The starting design is a 65-residue minibinder that lays its first and third helices against the ribosomal silencing factor RsfS.

Target: MRTKVSTEKIVEAVIAAAEAKQAVDLVMVDVRKNSAVTDYIVICSGESTPQIRAIEKAVDDELRKKNIKQFRWEGVTGSGWVILDLGSIVVHVMDESERKYYNLEGLWGKDAIIYHY

Starting design: DKSPIAALLIFLARRVYSRMSKKMSDETKKKLTSIVEEAKANKKNAEIIDRLMKELLEIIKKAQQ

The predicted pose of the binder on its target:
């Protein structure tokens, strides 16, 4: 009988995967108090297209280990911005220039709790 | 070429619409629809796509205040 994996354990797995690939400026934003769109946002950067691809792969592997098999990355790795929408968790992997330009961390308001890794 | 970013913009705009439509004004719904339509029509125009993404992100920011 399969047990349900909690949202928080999925977040932990995503963070661990990104850390294992030395993702830059890895943050998790807890937006449960003021967002209807999602509960958690993970944002990190890669310094190259191969590193962004490695982060995607590492996340994919961790999700599959937890029997999460229905997910799809949106975007094209070479464009410098890809998104994984898991419903209650949204993951952004960006090159540093796109991340700075759009200022995603600045969007979540003062009530959001930001964790830096 | 901003075509991949235009695809993300369209994806994000549709996600916001789907998740927030009960809580947003008709004006905001029309703006989201307009963003999607304009992005499709201008997917290779970097200035337009950058503007539209910033407009979308502003809608998201206001929804979380």
């Amino acid at each position: 009988m399969r047990t349900k994996v909690s949202t928080e354990k999925i977040v932990e797995a995503v963070i661990a995967a990104a850390e294992a690939k030395q993702a830059v400026d890895l943050v998790m934003v807890d937006v449960r108090k003021n967002s209807a769109v999602t509960d958690y946002i993970v944002i990190c950067s890669g310094e190259s297209t191969p590193q962004i691809r490695a982060i995607e792969k590492a996340v994919d592997d961790e999700l599959r280990k937890k029997n999460i098999k229905q997910f799809r990355w949106e975007g094209v790795t070479g464009s410098g911005w890809v998104i994984l929408d898991l419903g209650s968790i949204v993951v952004h992997v960006m090159d540093e220039s796109e991340r700075k330009y759009y200022n995603l961390e600045g969007l979540w308001g003062k009530d959001a709790i930001i964790y830096h890794y | 070429d901003k075509s991949p970013i235009a695809a993300l913009l369209i994806f994000l705009a549709r996600r916001v619409y789907s998740r927030m439509s009960k809580k947003m004004s008709d004006e905001t719904k029309k703006k989201l629809t307009s963003i999607v339509e304009e992005a499709k029509a201008n997917k290779k125009n970097a200035e337009i796509i950058d503007r539209l993404m910033k407009e979308l992100l502003e809608i998201i920011k206001k929804a979380q205040q």

On helix 1, I5, L8 and L12 cover a hydrophobic patch formed by the target's W81 and I83, while R15 makes a salt bridge with target D85. Helix 3 runs from the target's Y101 and Y102 to its L107 and W108. Each round mutates the best design so far, called the template. All structures and binding effects here are computed and would need experimental confirmation.

## Round 1: F11H

Following F11H, the complex shows about the same predicted binding. Like phenylalanine, histidine on helix 1 rests against target E74 and D85. It adds a hydrogen bond to D85, which may only offset the cost of burying a more polar ring. The template keeps F11.

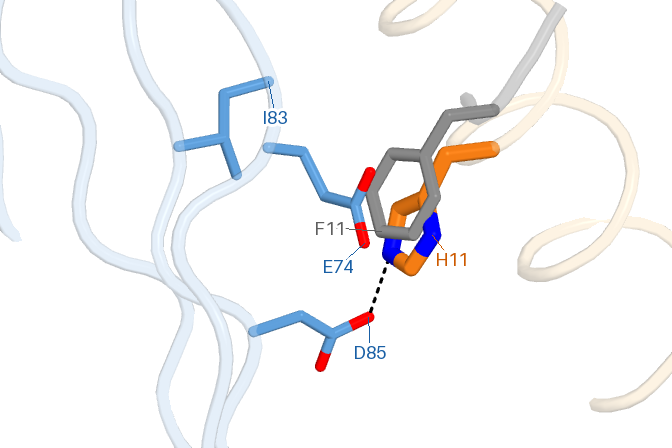
F11H with target E74, I83 and D85, showing the old side chain in gray, the new in orange and target residues in blue. These views use one predicted model apiece and draw its polar contacts as dashes; the discussion ignores those that don't recur across predictions.

## Round 2: A63V

If we introduce A63V, modelled binding holds steady. Alanine, late in helix 3, only grazes target N34, and valine finds no lasting contact for its extra bulk. A63 stays.

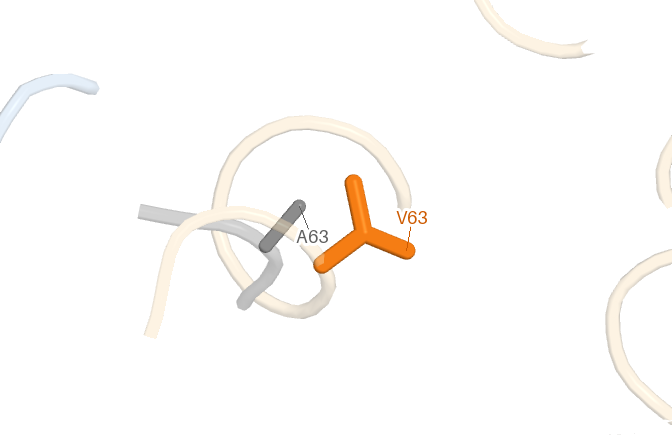
A63V, with no target residue near enough to draw.

## Round 3: F11K

Versus the template, F11K is predicted to bind worse. Lysine might seem suited to the target's acidic E74 and D85, but no reliable binding arrangement emerges. Since histidine is tolerated, a flat ring may matter more here than charge.

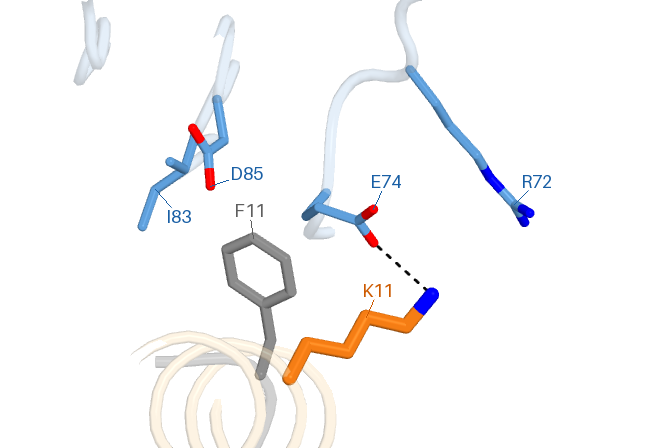
F11K with target R72, E74, I83 and D85.

## Round 4: Q64S

Q64S brings a large gain in predicted binding. At the end of helix 3, glutamine touches target N34, S35 and W108, with a backbone hydrogen bond to N34. Serine keeps only the packing against N34 and W108, while binder L57 now reaches target L104. The smaller residue may let the helix settle better. This variant becomes the template.

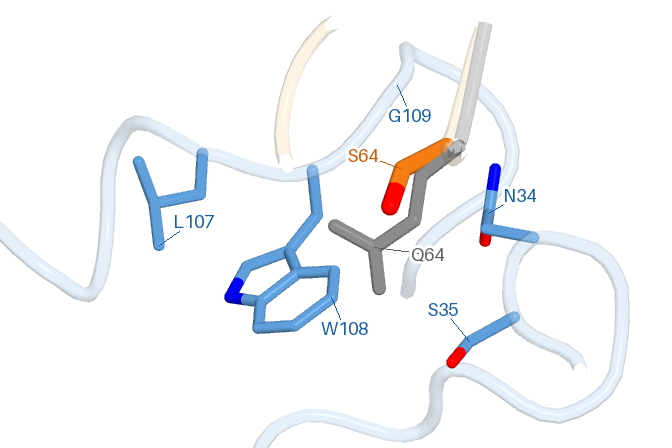
Q64S with target N34, S35, L107, W108 and G109.

## Round 5: S21E

Binding-wise, the S21E variant is predicted to be impaired. Neither residue at this helix 1 position holds a target contact, but binder R19 loses a salt bridge to target D85, even as R15 and K54 gain hydrogen bonds. The new negative charge may draw R19 away.

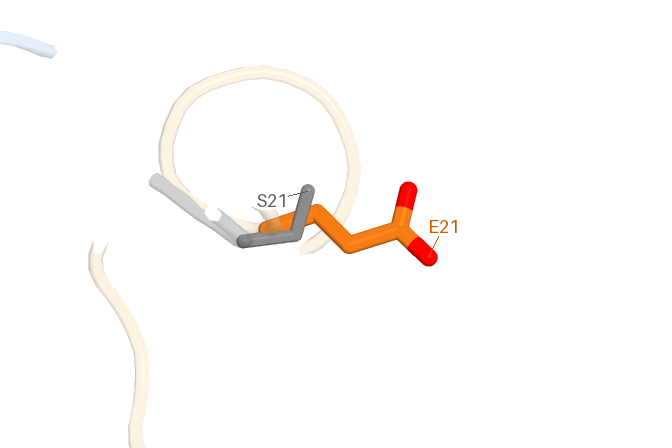
S21E, with no target residue in drawing range.

## Round 6: D50F, K54L and I60M

Following D50F, K54L and I60M, computed binding is greatly impaired. In the template's helix 3, D50 and K54 engage target Y101 and Y102, and I60 leans on target W108. The variant cannot be placed with confidence. Phenylalanine cannot supply D50's hydrogen bond, but no single mutation can be blamed.

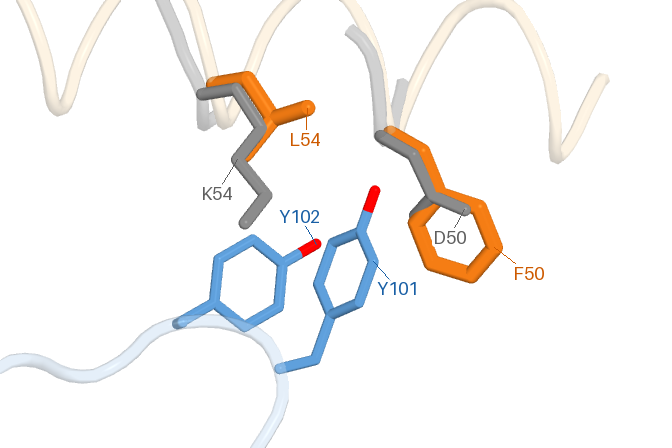
D50F and K54L with target Y101 and Y102.

## Round 7: R15K

If we introduce R15K, we see looser predicted binding. Lysine preserves the salt bridge to target D85, but binder R19, one helical turn away, loses its own. A new bridge from binder K2 to target E98 apparently does not compensate.

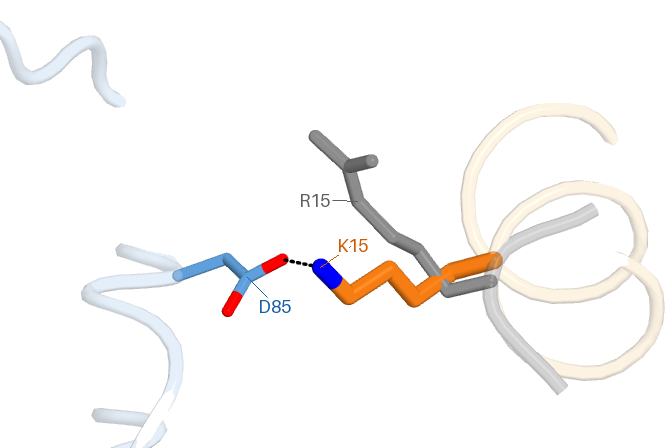
R15K beside target D85.

## Round 8: F11H and S64N

Versus the template, F11H with S64N is expected to bind worse. H11 again bonds to target D85, while N64 trades packing against target N34 for hydrogen bonds to target S35 and the L107 backbone. Binder P4 leaves target V76, and binder R19 loses its salt bridge. Added hydrogen bonds need not improve an interface.

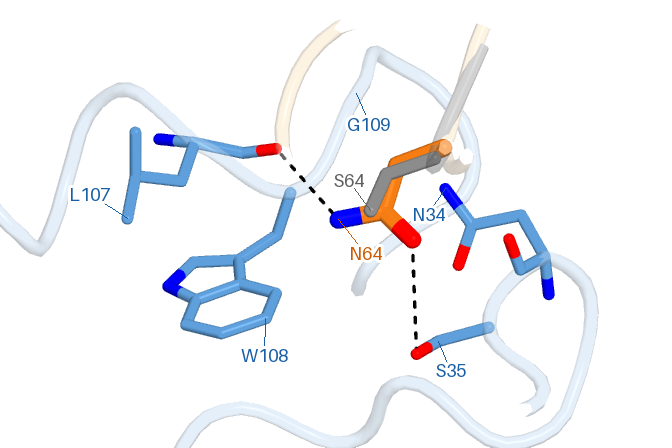
S64N with target N34, S35, L107, W108 and G109.

## Round 9: D50N

For D50N, the computed consequence is a large loss of binding. Asparagine touches target Y101 and hydrogen-bonds to Y102 just as aspartate does, so the contacts do not explain it. Possibly the charged carboxylate is a stronger partner for a tyrosine hydroxyl.

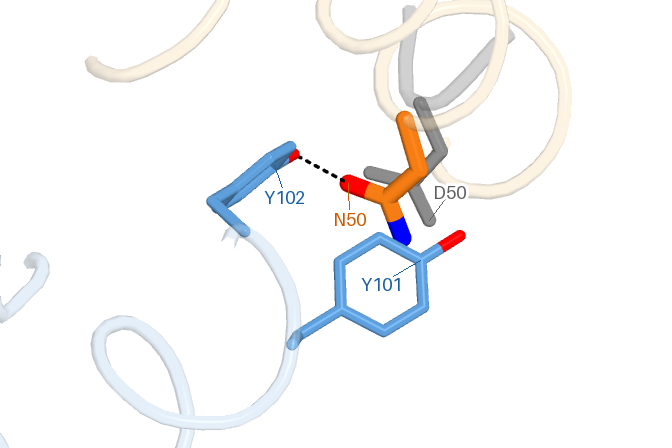
D50N with target Y101 and Y102.

## Round 10: P4D, L8N and R15K

Binding-wise, the variant with P4D, L8N and R15K is predicted to be improved. Along helix 1, D4 keeps target S79 but releases V76. N8 exchanges some of leucine's packing for hydrogen bonds to the target backbone at G75 and W81, a job that suits an amide. K15 retains the bridge to target D85, meets V37 and V90, and bonds to the G87 backbone.

R15K alone is unfavorable, so context seems to matter, though no mutation can be credited individually. All three enter the template.

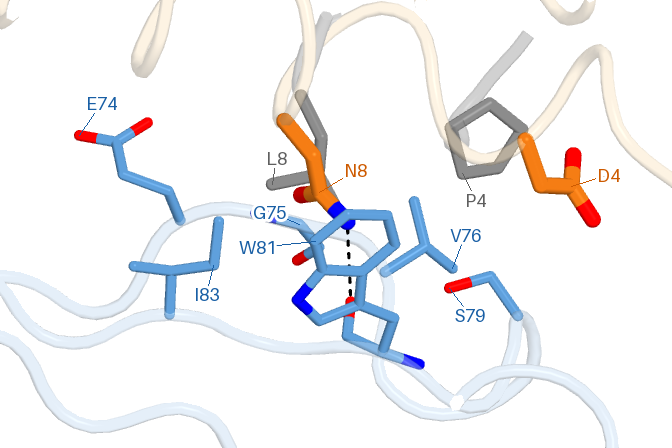
L8N and P4D with target E74, G75, V76, S79, W81 and I83.

## Round 11: V16R

Following V16R, the complex shows much weaker predicted binding. Valine on helix 1 just brushes target A36 and V37, and the variant yields no dependable structure of the complex. There may be no room for a long, charged side chain.

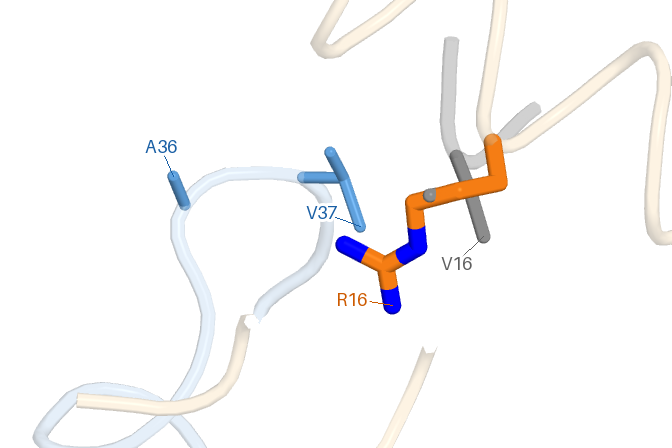
V16R with target A36 and V37.

## Round 12: K54M

If we introduce K54M, expected binding stays about level. Methionine gives up lysine's hydrogen bond to target Y101 but lies against both Y101 and Y102, apparently an even trade. The template keeps K54.

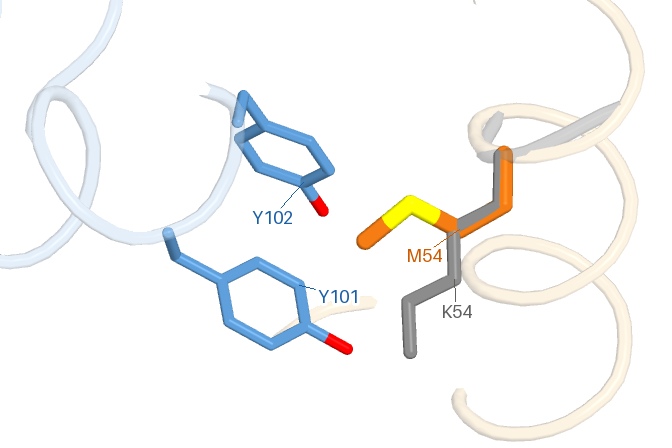
K54M with target Y101 and Y102.

## Round 13: I5H and L9V

Versus the template, I5H with L9V is predicted to bind better. Histidine keeps isoleucine's contacts with target W81 and Y102, adds S79 and hydrogen-bonds to E98. A small polar ring plausibly suits this partly aromatic, partly acidic site. Binder position 9 has no lasting target contact before or after, but could act indirectly. Both mutations are carried forward.

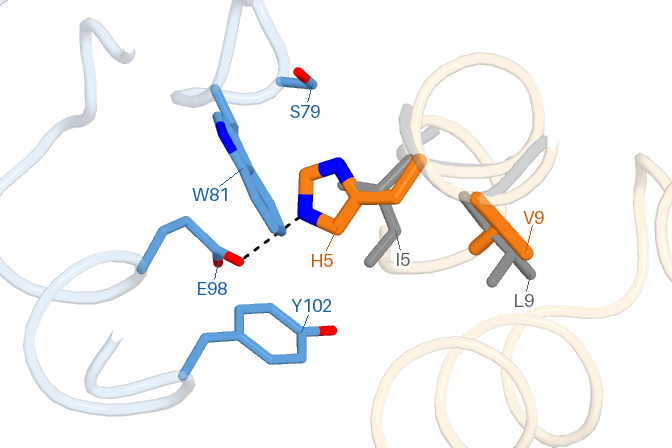
I5H and L9V with target S79, W81, E98 and Y102.

## Round 14: D4E, H5R and S64Q

Together, D4E, H5R and S64Q cause a large loss of modelled binding. E4 shifts from target S79 to V76, R5 bridges to target E98 but leaves Y102, and Q64 gains hydrogen bonds. Meanwhile, binder K2, L57 and I60 lose their packing against target Y102, L104 and W108, respectively. The longer side chains may prop the interface open.

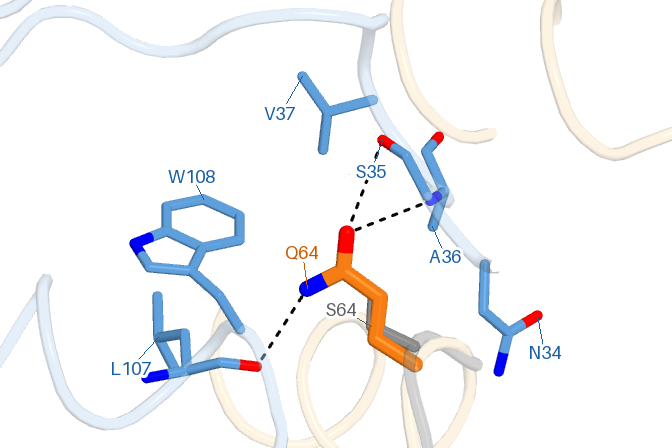
S64Q with target N34, S35, A36, V37, L107 and W108.

## Round 15: K2I and H5Y

Binding-wise, the variant with K2I and H5Y is computed to be impaired. Isoleucine cannot form K2's salt bridge to target E98 and only skims Y101 and Y102. Y5 hydrogen-bonds to the target's S79 backbone instead of E98, and binder N8 loses its bond to target G75. The lost polar pairing may explain the decline.

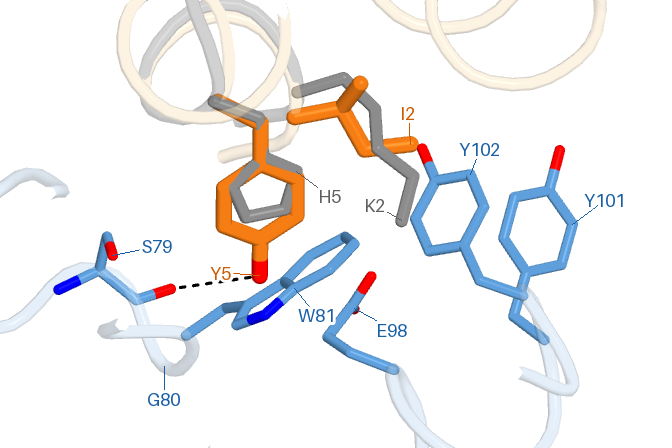
H5Y and K2I with target S79, G80, W81, E98, Y101 and Y102.

## Round 16: K44N

Following K44N, predicted binding is essentially unchanged. This binder loop position makes no persistent target contact with either side chain, and K44 stays.

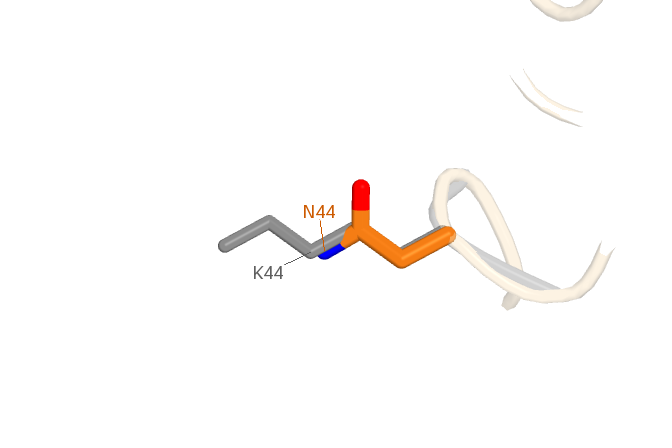
K44N, with no target residue close enough to show.

## Round 17: D4I, L57F and K61N

If we introduce D4I, L57F and K61N, modelled binding loosens. I4 loses target S79, F57 touches the same residues as leucine, and N61 swaps packing against target L107 for a hydrogen bond to target K110. Binder K2 also loses its salt bridge. These effects cannot be separated.

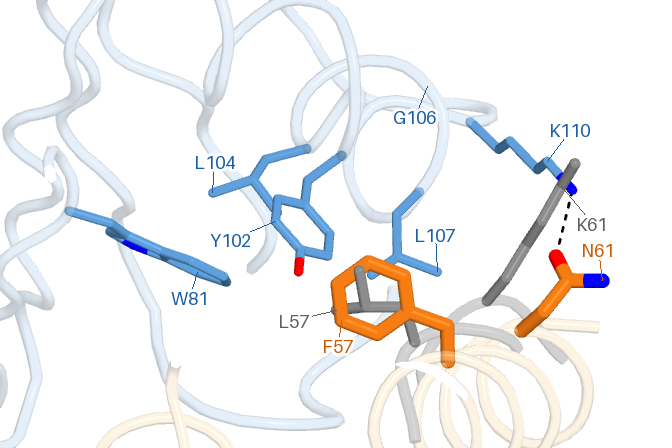
L57F and K61N with target W81, Y102, L104, G106, L107 and K110.

## Round 18: H5W

Versus the template, H5W is predicted to bind far worse. Tryptophan still meets target W81 and Y102, but hydrogen-bonds to the S79 backbone instead of E98. Binder K2 leaves target Y102, and distant S64 loses its bond to target A36, suggesting that the bulky ring shifts the whole binder.

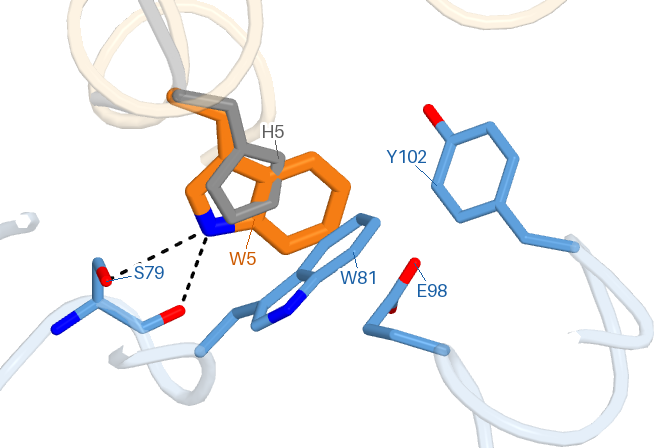
H5W with target S79, W81, E98 and Y102.

## The resulting design

The best design is the round 13 template, carrying P4D, I5H, L8N, L9V, R15K and Q64S. It has a confidently modelled interface and is predicted to bind far better than the start.

Final design: DKSDHAANVIFLARKVYSRMSKKMSDETKKKLTSIVEEAKANKKNAEIIDRLMKELLEIIKKASQ

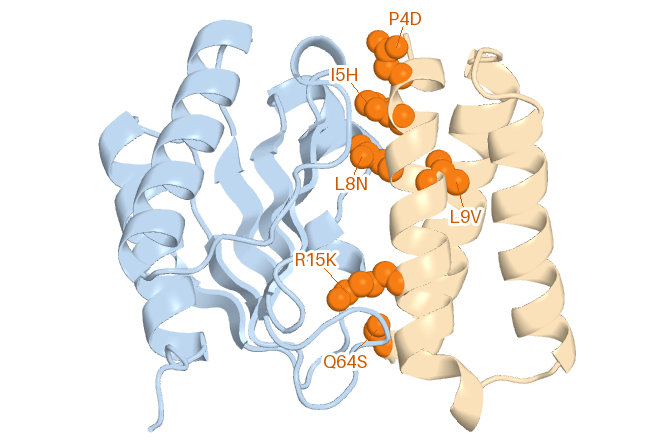
The final complex, with the target pale blue, the binder pale orange and side chains that differ from the start as orange spheres.

On binder helix 1, the predictions favor K2 and H5 pairing with target E98, an amide at 8 bonding to the target backbone, a ring at 11 and a positive charge at 15 facing target D85. H5, N8 and K15 are supported only as parts of combined changes. On helix 3, they favor aspartate at 50 beside the target's tyrosines and a small serine at 64, with M53, L57 and I60 supplying hydrophobic packing. Position 54 accepts lysine or methionine.

The predictions disfavor lysine at 11, arginine at 16, glutamate at 21, asparagine at 50, and bulkier residues at 5 or 64, even where these offer new hydrogen bonds.